# Designing a minibinder against PTS sugar transporter subunit IIA

The target is PTS sugar transporter subunit IIA from Atopobiaceae, possibly a single domain of it: MGTPYILLMTHGHAGEALISSSEMIVGHEEKLSALSLDPGASVESLAKKASHLLEIVGGPALVLVDVFGGTPANVAMMLSKSHEVRCVSGLNLGMLLEVLMMRGSSDDLSLRDLQRIAQSAGSAACRSFTYDDYEGR

The starting binder has 88 residues: NIIEGFEGILRFMERVLEELEKEGDPKYKDIIFELKTAIGFFRQAIKLLKSYDSSETPEEKPIKYTTLINMLFVKLGDFIKLKRKLAQ

Backbone model:
Amino acid sequence: MGTPYILLMTHGHAGEALISSSEMIVGHEEKLSALSLDPGASVESLAKKASHLLEIVGGPALVLVDVFGGTPANVAMMLSKSHEVRCVSGLNLGMLLEVLMMRGSSDDLSLRDLQRIAQSAGSAACRSFTYDDYEGR
Amino acid sequence: NIIEGFEGILRFMERVLEELEKEGDPKYKDIIFELKTAIGFFRQAIKLLKSYDSSETPEEKPIKYTTLINMLFVKLGDFIKLKRKLAQ
Repeated sequence: MGTPYILLMTHGHAGEALISSSEMIVGHEEKLSALSLDPGASVESLAKKASHLLEIVGGPALVLVDVFGGTPANVAMMLSKSHEVRCVSGLNLGMLLEVLMMRGSSDDLSLRDLQRIAQSAGSAACRSFTYDDYEGR
Repeated sequence: NIIEGFEGILRFMERVLEELEKEGDPKYKDIIFELKTAIGFFRQAIKLLKSYDSSETPEEKPIKYTTLINMLFVKLGDFIKLKRKLAQ
């Protein structure tokens, strides 16, 4: 069974920065990359780059994007029609870390399972906290 | 030591999972998925912590250790909340 590829697609270079941040915690990870939607890049250019990458990968991929309904999300949706791809929006470091940890912990997670894990982890990473919450003041 | 402590918690989580799967009640489907995820995270985090003990530079080690340990404590807190709901 092929290890799922992880592709980040974001407005600007946020995906590249998140990969760098993840490396501080879990080290270097194979089958992980980012594509950026830059101000000068076309929608078609992003779609071509992503499609070409997925053809080379030739197997399952989880695509993590920033905002739901944005251009990266729409490209990811279209890729899921023609490739073995599942998508999650709301990308943050907690989502990425959990996905990388779980991908490394088991060879038999389905892409659907990994998608569910990513969504749950991304939501759980968004927590409010204040000093008084810890001390009961 | 702290890694041994987390290994003990992992074994307890695995026992809870085994009990829930043995019951086979569909109402636990989502809880079982969450528990399997937490178990997988614990296993991988413990593996990395042990690996970092043997191979990382002193400068990098504190960051990787601290973050992983804190993530494990957060996961433990989530598991305790889940366990309390099961007891109700």

The target site is mostly helical. It offers hydrophobic side chains (M24, I25, V26, L97, M101, M102, I117) alongside charged ones (E98, D113, R116, R127). The binder meets it with F33, T37, F41, Q44 and L48 from helix 2, and K64, T67, L68 and M71 from helix 3. Binder D30, K75 and D78 form salt bridges with target R116, E98 and R127, respectively.

Every structure and binding effect here is predicted by computation rather than measured. In each round, a script makes substitutions in the baseline, the best design so far.

## Round 1

What happens with E56L in a loop and M71L in helix 3?

Result: The pair is predicted to boost binding and becomes the baseline. Position 56 stays off the target. M71 rested against target L97, whereas L71 only grazes L97 and I25. Meanwhile, binder K64 gains hydrogen bonds to the target backbone at E23 and M24, so the benefit may be indirect.

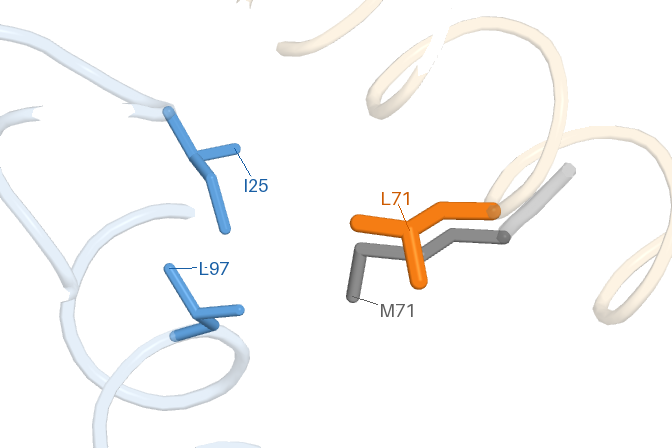
M71L near target I25 and L97, with the old side chain gray, the new one orange and target residues blue. Only one of the repeated predictions is pictured each time, with dashes for its possible hydrogen bonds; the discussion ignores those that don't recur across predictions.

## Round 2

How does helix 3 respond to L68K and K75E?

Result: Predicted binding is far weaker, and the binder cannot be placed reliably. L68 had covered target I25, and K75 had paired with target E98. A charge on a hydrophobic patch and an acid facing an acid are both plausible causes.

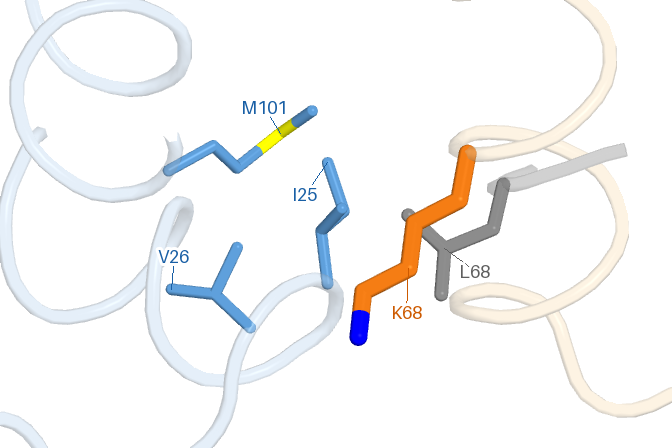
L68K beside target I25, V26 and M101.

## Round 3

What do K36R, T37V and Q44K do in helix 2?

Result: This is a poorer predicted binder. Position 36 still brushes target M102, and V37 keeps threonine's contacts with target M102 and I117. K44 retains target M101 but loses G104, which may account for the decline.

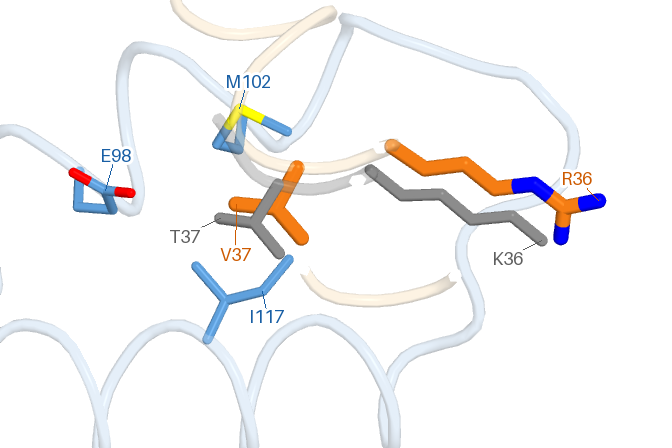
T37V and K36R with target E98, M102 and I117.

## Round 4

Do G77E and K85E, both in helix 3, make a difference?

Result: Predicted binding is essentially unchanged, and neither substitution is kept. That fits the contacts, since neither position engages the target steadily before or after.

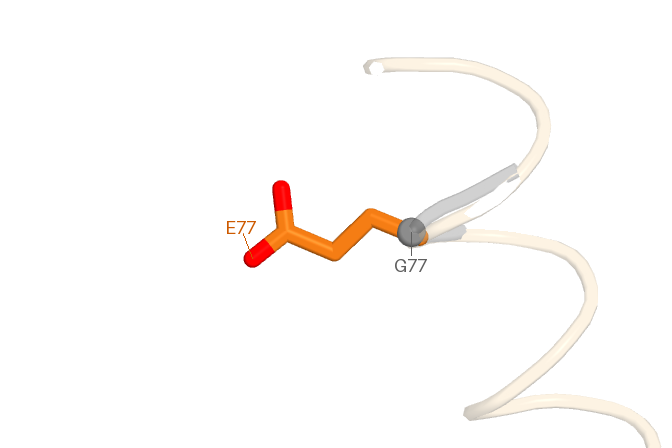
G77E, with no target residue close enough to draw.

## Round 5

What if G77E comes with F41M in helix 2?

Result: Predicted binding is stronger, and both join the baseline. M41 keeps the ring's contacts with target E98 and M101 and adds M102, perhaps because a flexible chain fits this surface more closely. E77 now bridges to target R127 in place of binder D78, while binder L68 takes over from L48 against target M101. Either substitution could contribute.

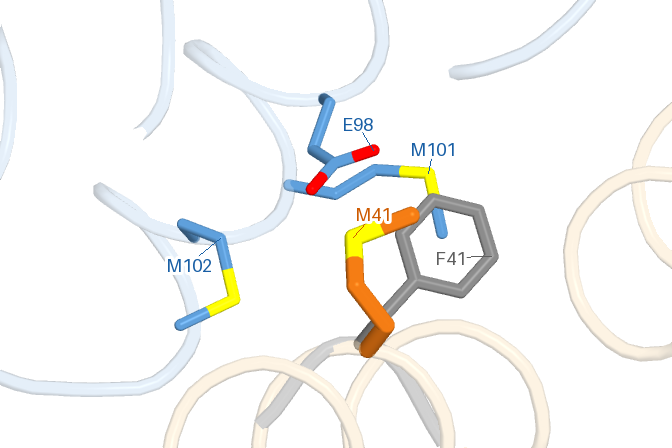
F41M among target E98, M101 and M102.

## Round 6

Where do F33E and G40L, in helix 2, take us?

Result: They are predicted to diminish binding sharply, and no dependable arrangement emerges. F33 had lain across target D113, R116 and I117, where glutamate would offer less hydrophobic surface and might repel D113. Leucine may also crowd the spot where G40 skimmed target M102 and S105.

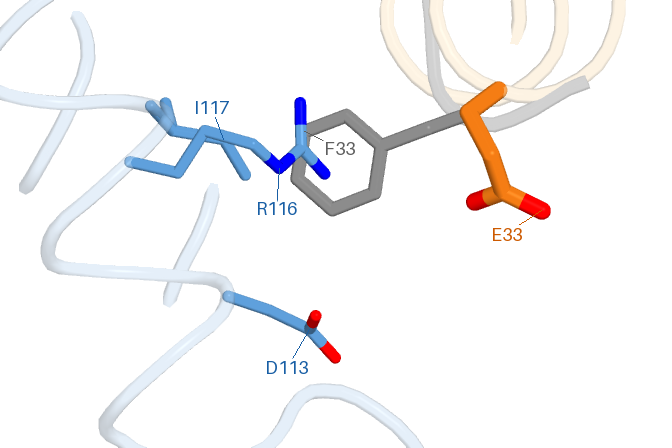
F33E beside target D113, R116 and I117.

## Round 7

What should we expect from D30G and A45K in helix 2?

Result: The design is a much poorer predicted binder. K45 reaches target E98 and M101, where alanine only brushed M101, and binder D78 regains target R127. But G30 gives up the salt bridge to target R116, binder F33 loses target D113 and I117, and binder T37 loses target M102. New salt bridges apparently cannot offset this loosening along the helix.

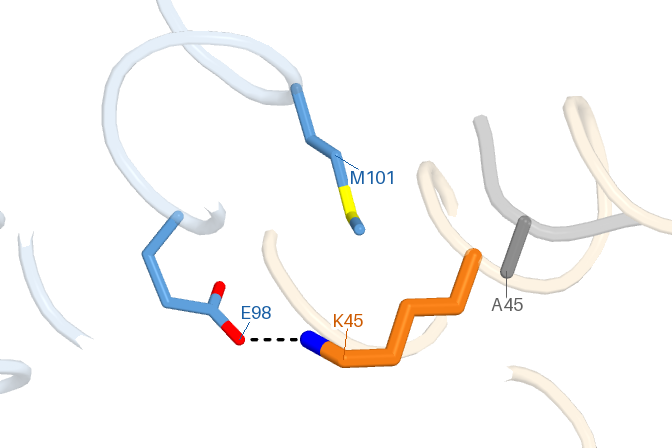
A45K with target E98 and M101.

## Round 8

How about M13A, A45G and P62S, in helices 1, 2 and 3 respectively?

Result: Together they make a better predicted binder, and all are carried forward. Positions 13 and 62 stay off the target, and G45 grazes target M101 as alanine did. Binder L48 regains M101, while binder Y52 and K64 lose their hydrogen bonds to the target backbone. These contacts do not clearly explain the gain.

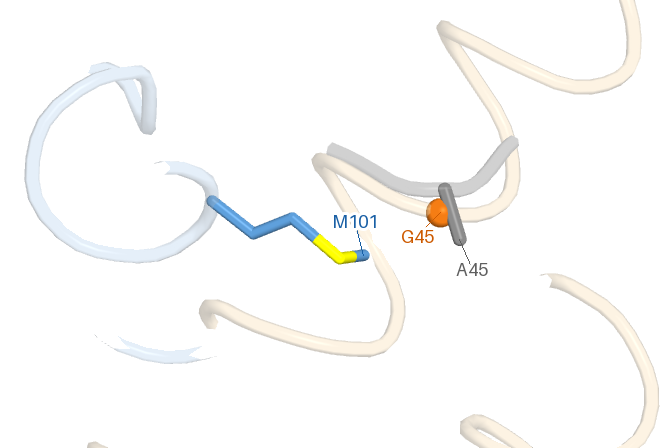
A45G next to target M101.

## Round 9

What follows from F33M, R43S and Q44R in helix 2?

Result: Predicted binding is weaker. M33 holds target D113 and I117 but loses R116, and position 43 remains out of contact. R44 keeps target M101, trading G104 and S105 for a salt bridge with target E29 and a hydrogen bond to the L100 backbone. The lost packing may outweigh those polar gains.

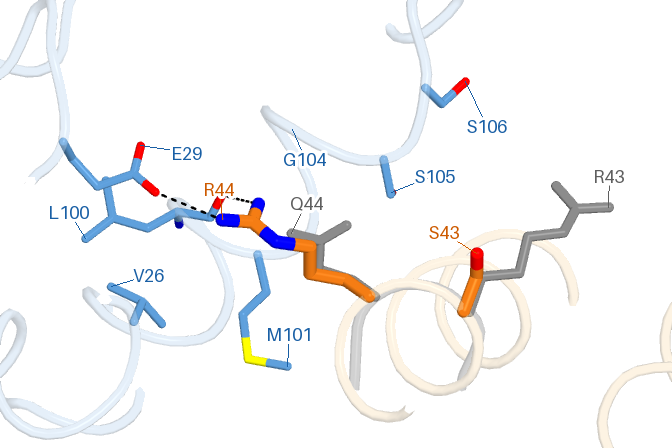
Q44R and R43S, with target residues including E29, L100, M101, G104 and S105.

## Round 10

What happens when T37V accompanies M41F, a return to phenylalanine?

Result: The pair is predicted to diminish binding. V37 adds target I117, and F41 meets the same target residues as methionine. However, binder L71 loses its hold on target L97, suggesting that the rigid ring may alter how helix 3 sits.

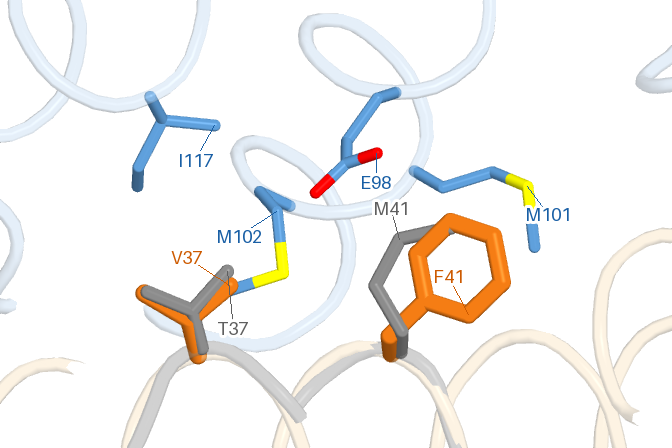
M41F and T37V with target E98, M101, M102 and I117.

## Round 11

How do K36R and L48F in helix 2 fare with L71K in helix 3?

Result: Predicted binding is much weaker. R36 leaves the target, and F48 shifts from target M101 to V26. K71 keeps target L97, adds M101 and bridges to E98, yet binder K64 and L68 both lose target I25. Placing a charge among hydrophobic residues may cost more than its bridge returns.

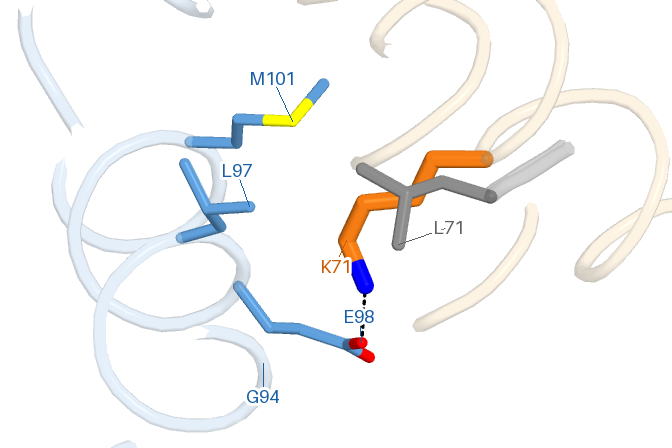
L71K among target G94, L97, E98 and M101.

## Round 12

And M41F with F12D in helix 1?

Result: This gives a poorer predicted binder. F41 preserves methionine's partners, but binder L71 again loses target L97. Position 12 has no lasting target contact, although replacing a ring with an acid could disturb the binder's own fold.

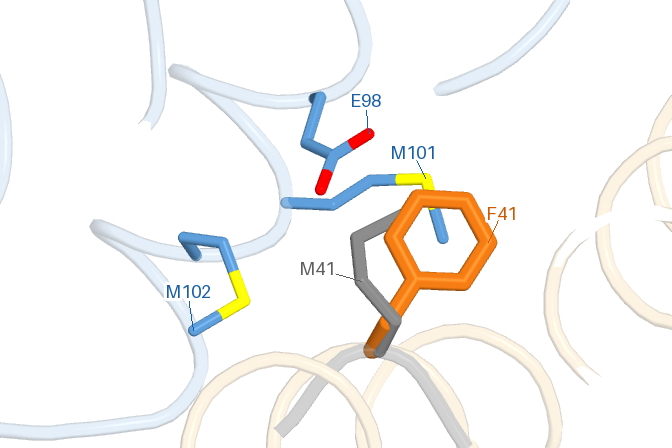
M41F against target E98, M101 and M102.

## Round 13

What does M41F do alongside Q44K, one helical turn away?

Result: The combination is predicted to diminish binding greatly. Like arginine before it, K44 exchanges target G104 and S105 for E29 and the L100 backbone. Binder K36 gains a bridge to target D108, but L68, L71 and E77 lose target M101, L97 and R127, respectively. Helix 3 appears to pay for the changes in helix 2.

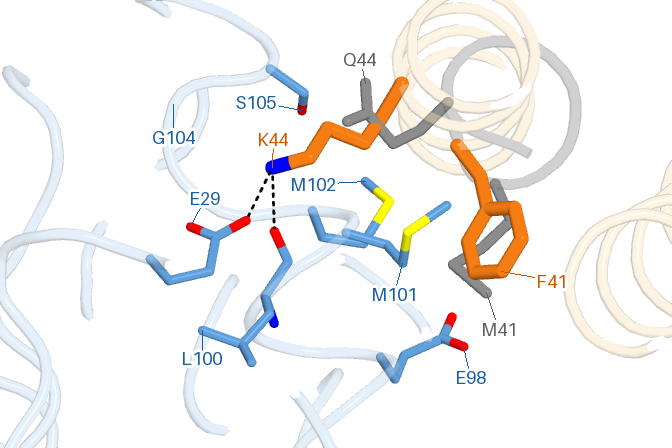
M41F and Q44K, with target residues including E29, E98, L100 and M101.

## Round 14

What comes of K36R in helix 2 and T67G in helix 3?

Result: Predicted binding holds about level, and the baseline stays. R36 brushes target M102 as lysine did, while G67 keeps only a trace of threonine's contact with target I25. That side chain seems to contribute little.

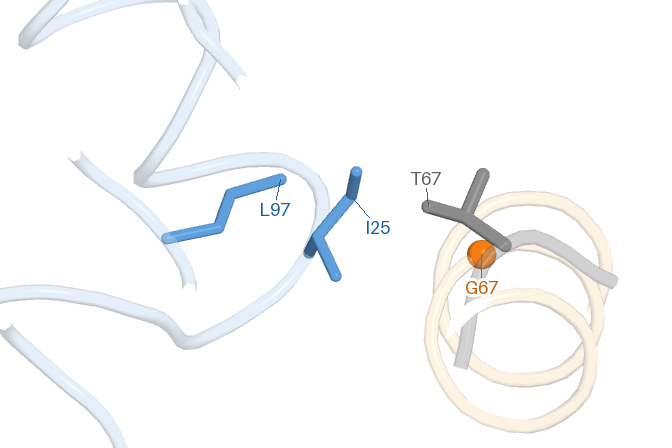
T67G near target I25 and L97.

## Round 15

What if we combine M41F, Q44E and T67A?

Result: The variant is a poorer predicted binder. A67 still meets target I25, but E44 retains only target M101, dropping G104 and S105. Binder L68 and L71 lose target M101 and L97, and the latter loss echoes the other M41F variants.

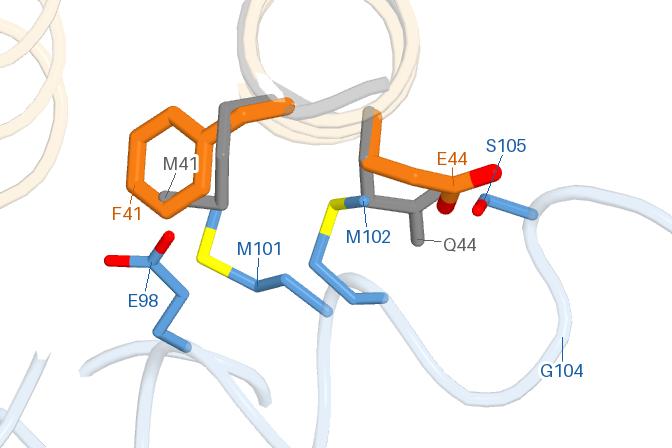
M41F and Q44E with target E98, M101, M102, G104 and S105.

## Round 16

How does R43I in helix 2 combine with L71A and K75R in helix 3?

Result: Predicted binding is far weaker. Position 43 stays off the target, and R75 preserves the bridge to target E98. A71 no longer reaches target L97, and binder E77 loses target R127. Shortening L71 is a likely cause, though it is not tested alone.

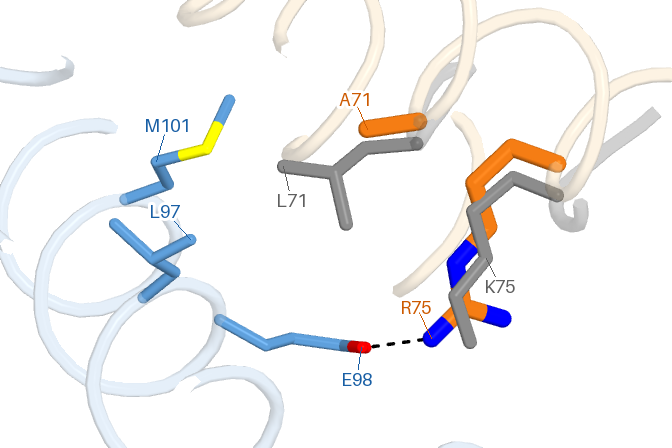
K75R and L71A beside target L97, E98 and M101.

## Round 17

What about D30F and L48V, far apart along helix 2?

Result: They yield a far poorer predicted binder. F30 merely skims target R116 and cannot form aspartate's salt bridge. The shorter V48 loses target M101 and only grazes I25. Either loss could matter.

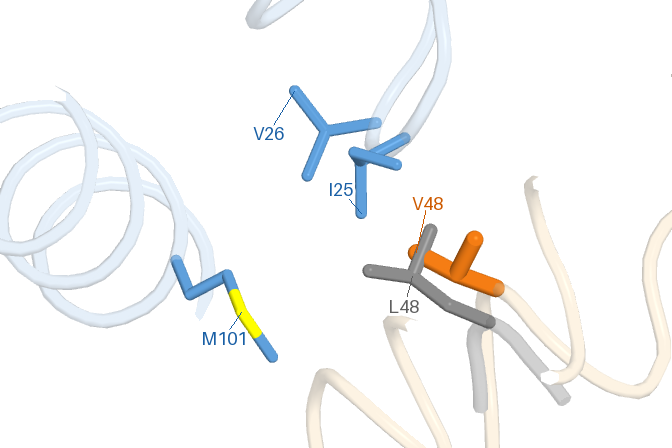
L48V near target I25, V26 and M101.

## Round 18

What happens when Q44E, L48K and K75N redistribute charge across the interface?

Result: The trio is predicted to diminish binding. E44 loses target S105, K48 moves from target M101 to V26, and N75 gives up the bridge to target E98. Binder L71 also loses target L97, so the cost may be shared.

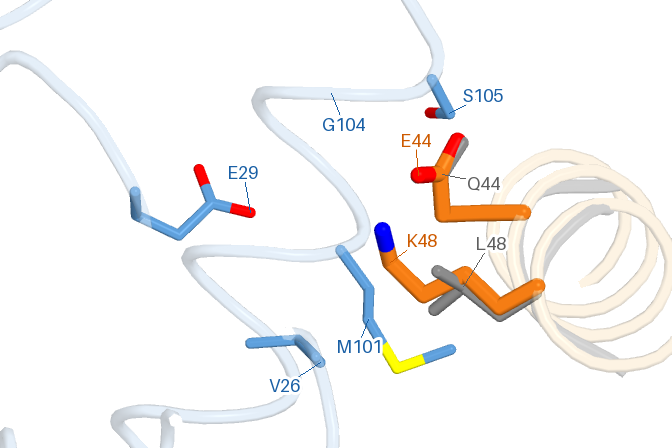
Q44E and L48K with target V26, E29, M101, G104 and S105.

## Round 19

What effect do E60K and I80E have in helix 3?

Result: Predicted binding is about the same, so neither is adopted. Both positions lack sustained target contact with either side chain.

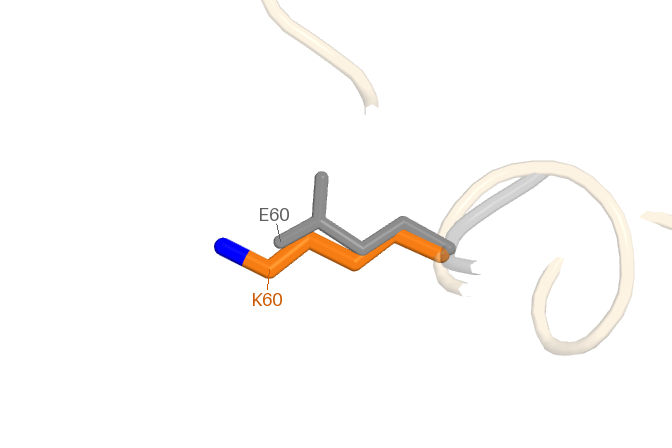
E60K, with no target residue near enough to show.

## What this target wants

The best design comes from round 8 and carries M13A, F41M, A45G, E56L, P62S, M71L and G77E. It is a far better predicted binder than the start, with a confidently modelled interface.

Its sequence is: NIIEGFEGILRFAERVLEELEKEGDPKYKDIIFELKTAIGMFRQGIKLLKSYDSSLTPEEKSIKYTTLINLLFVKLEDFIKLKRKLAQ

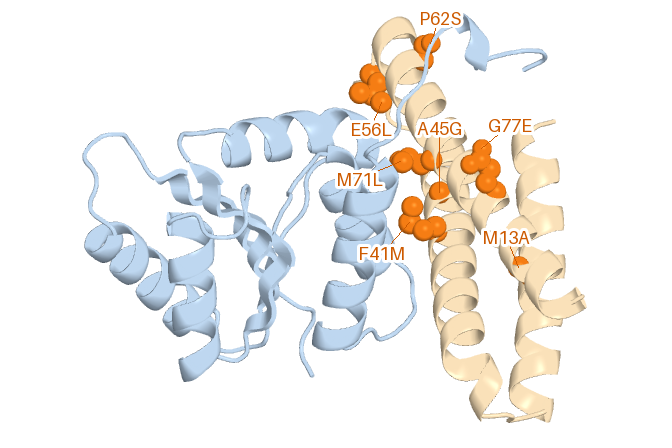
The final complex, with the target pale blue, the binder pale orange and side chains that differ from the start as orange spheres.

The predictions favor a hydrophobic center supported by salt bridges, although every round combines substitutions, so individual preferences remain inferences. On binder helix 2, they favor aromatic F33 against target D113, R116 and I117, flexible M41 over target E98, M101 and M102, and L48 on target M101. Neutral Q44 suits target G104 and S105, while T37 rests against target M102.

On helix 3, they favor leucines at 68 and 71, covering target I25, M101 and L97. Binder K64 and T67 also meet target I25, though position 67 appears tolerant. Acids at binder positions 30 and 77 complement target R116 and R127, and lysine at 75 complements target E98.

The predictions disfavor charges at binder positions 33, 44, 45, 48, 68 and 71, shorter side chains at 48 and 71, a return to phenylalanine at 41, and removal of the bridges made by D30 and K75. Judge any new salt bridge by the whole interface, because several variants gain one, lose packing elsewhere and end up as poorer predicted binders.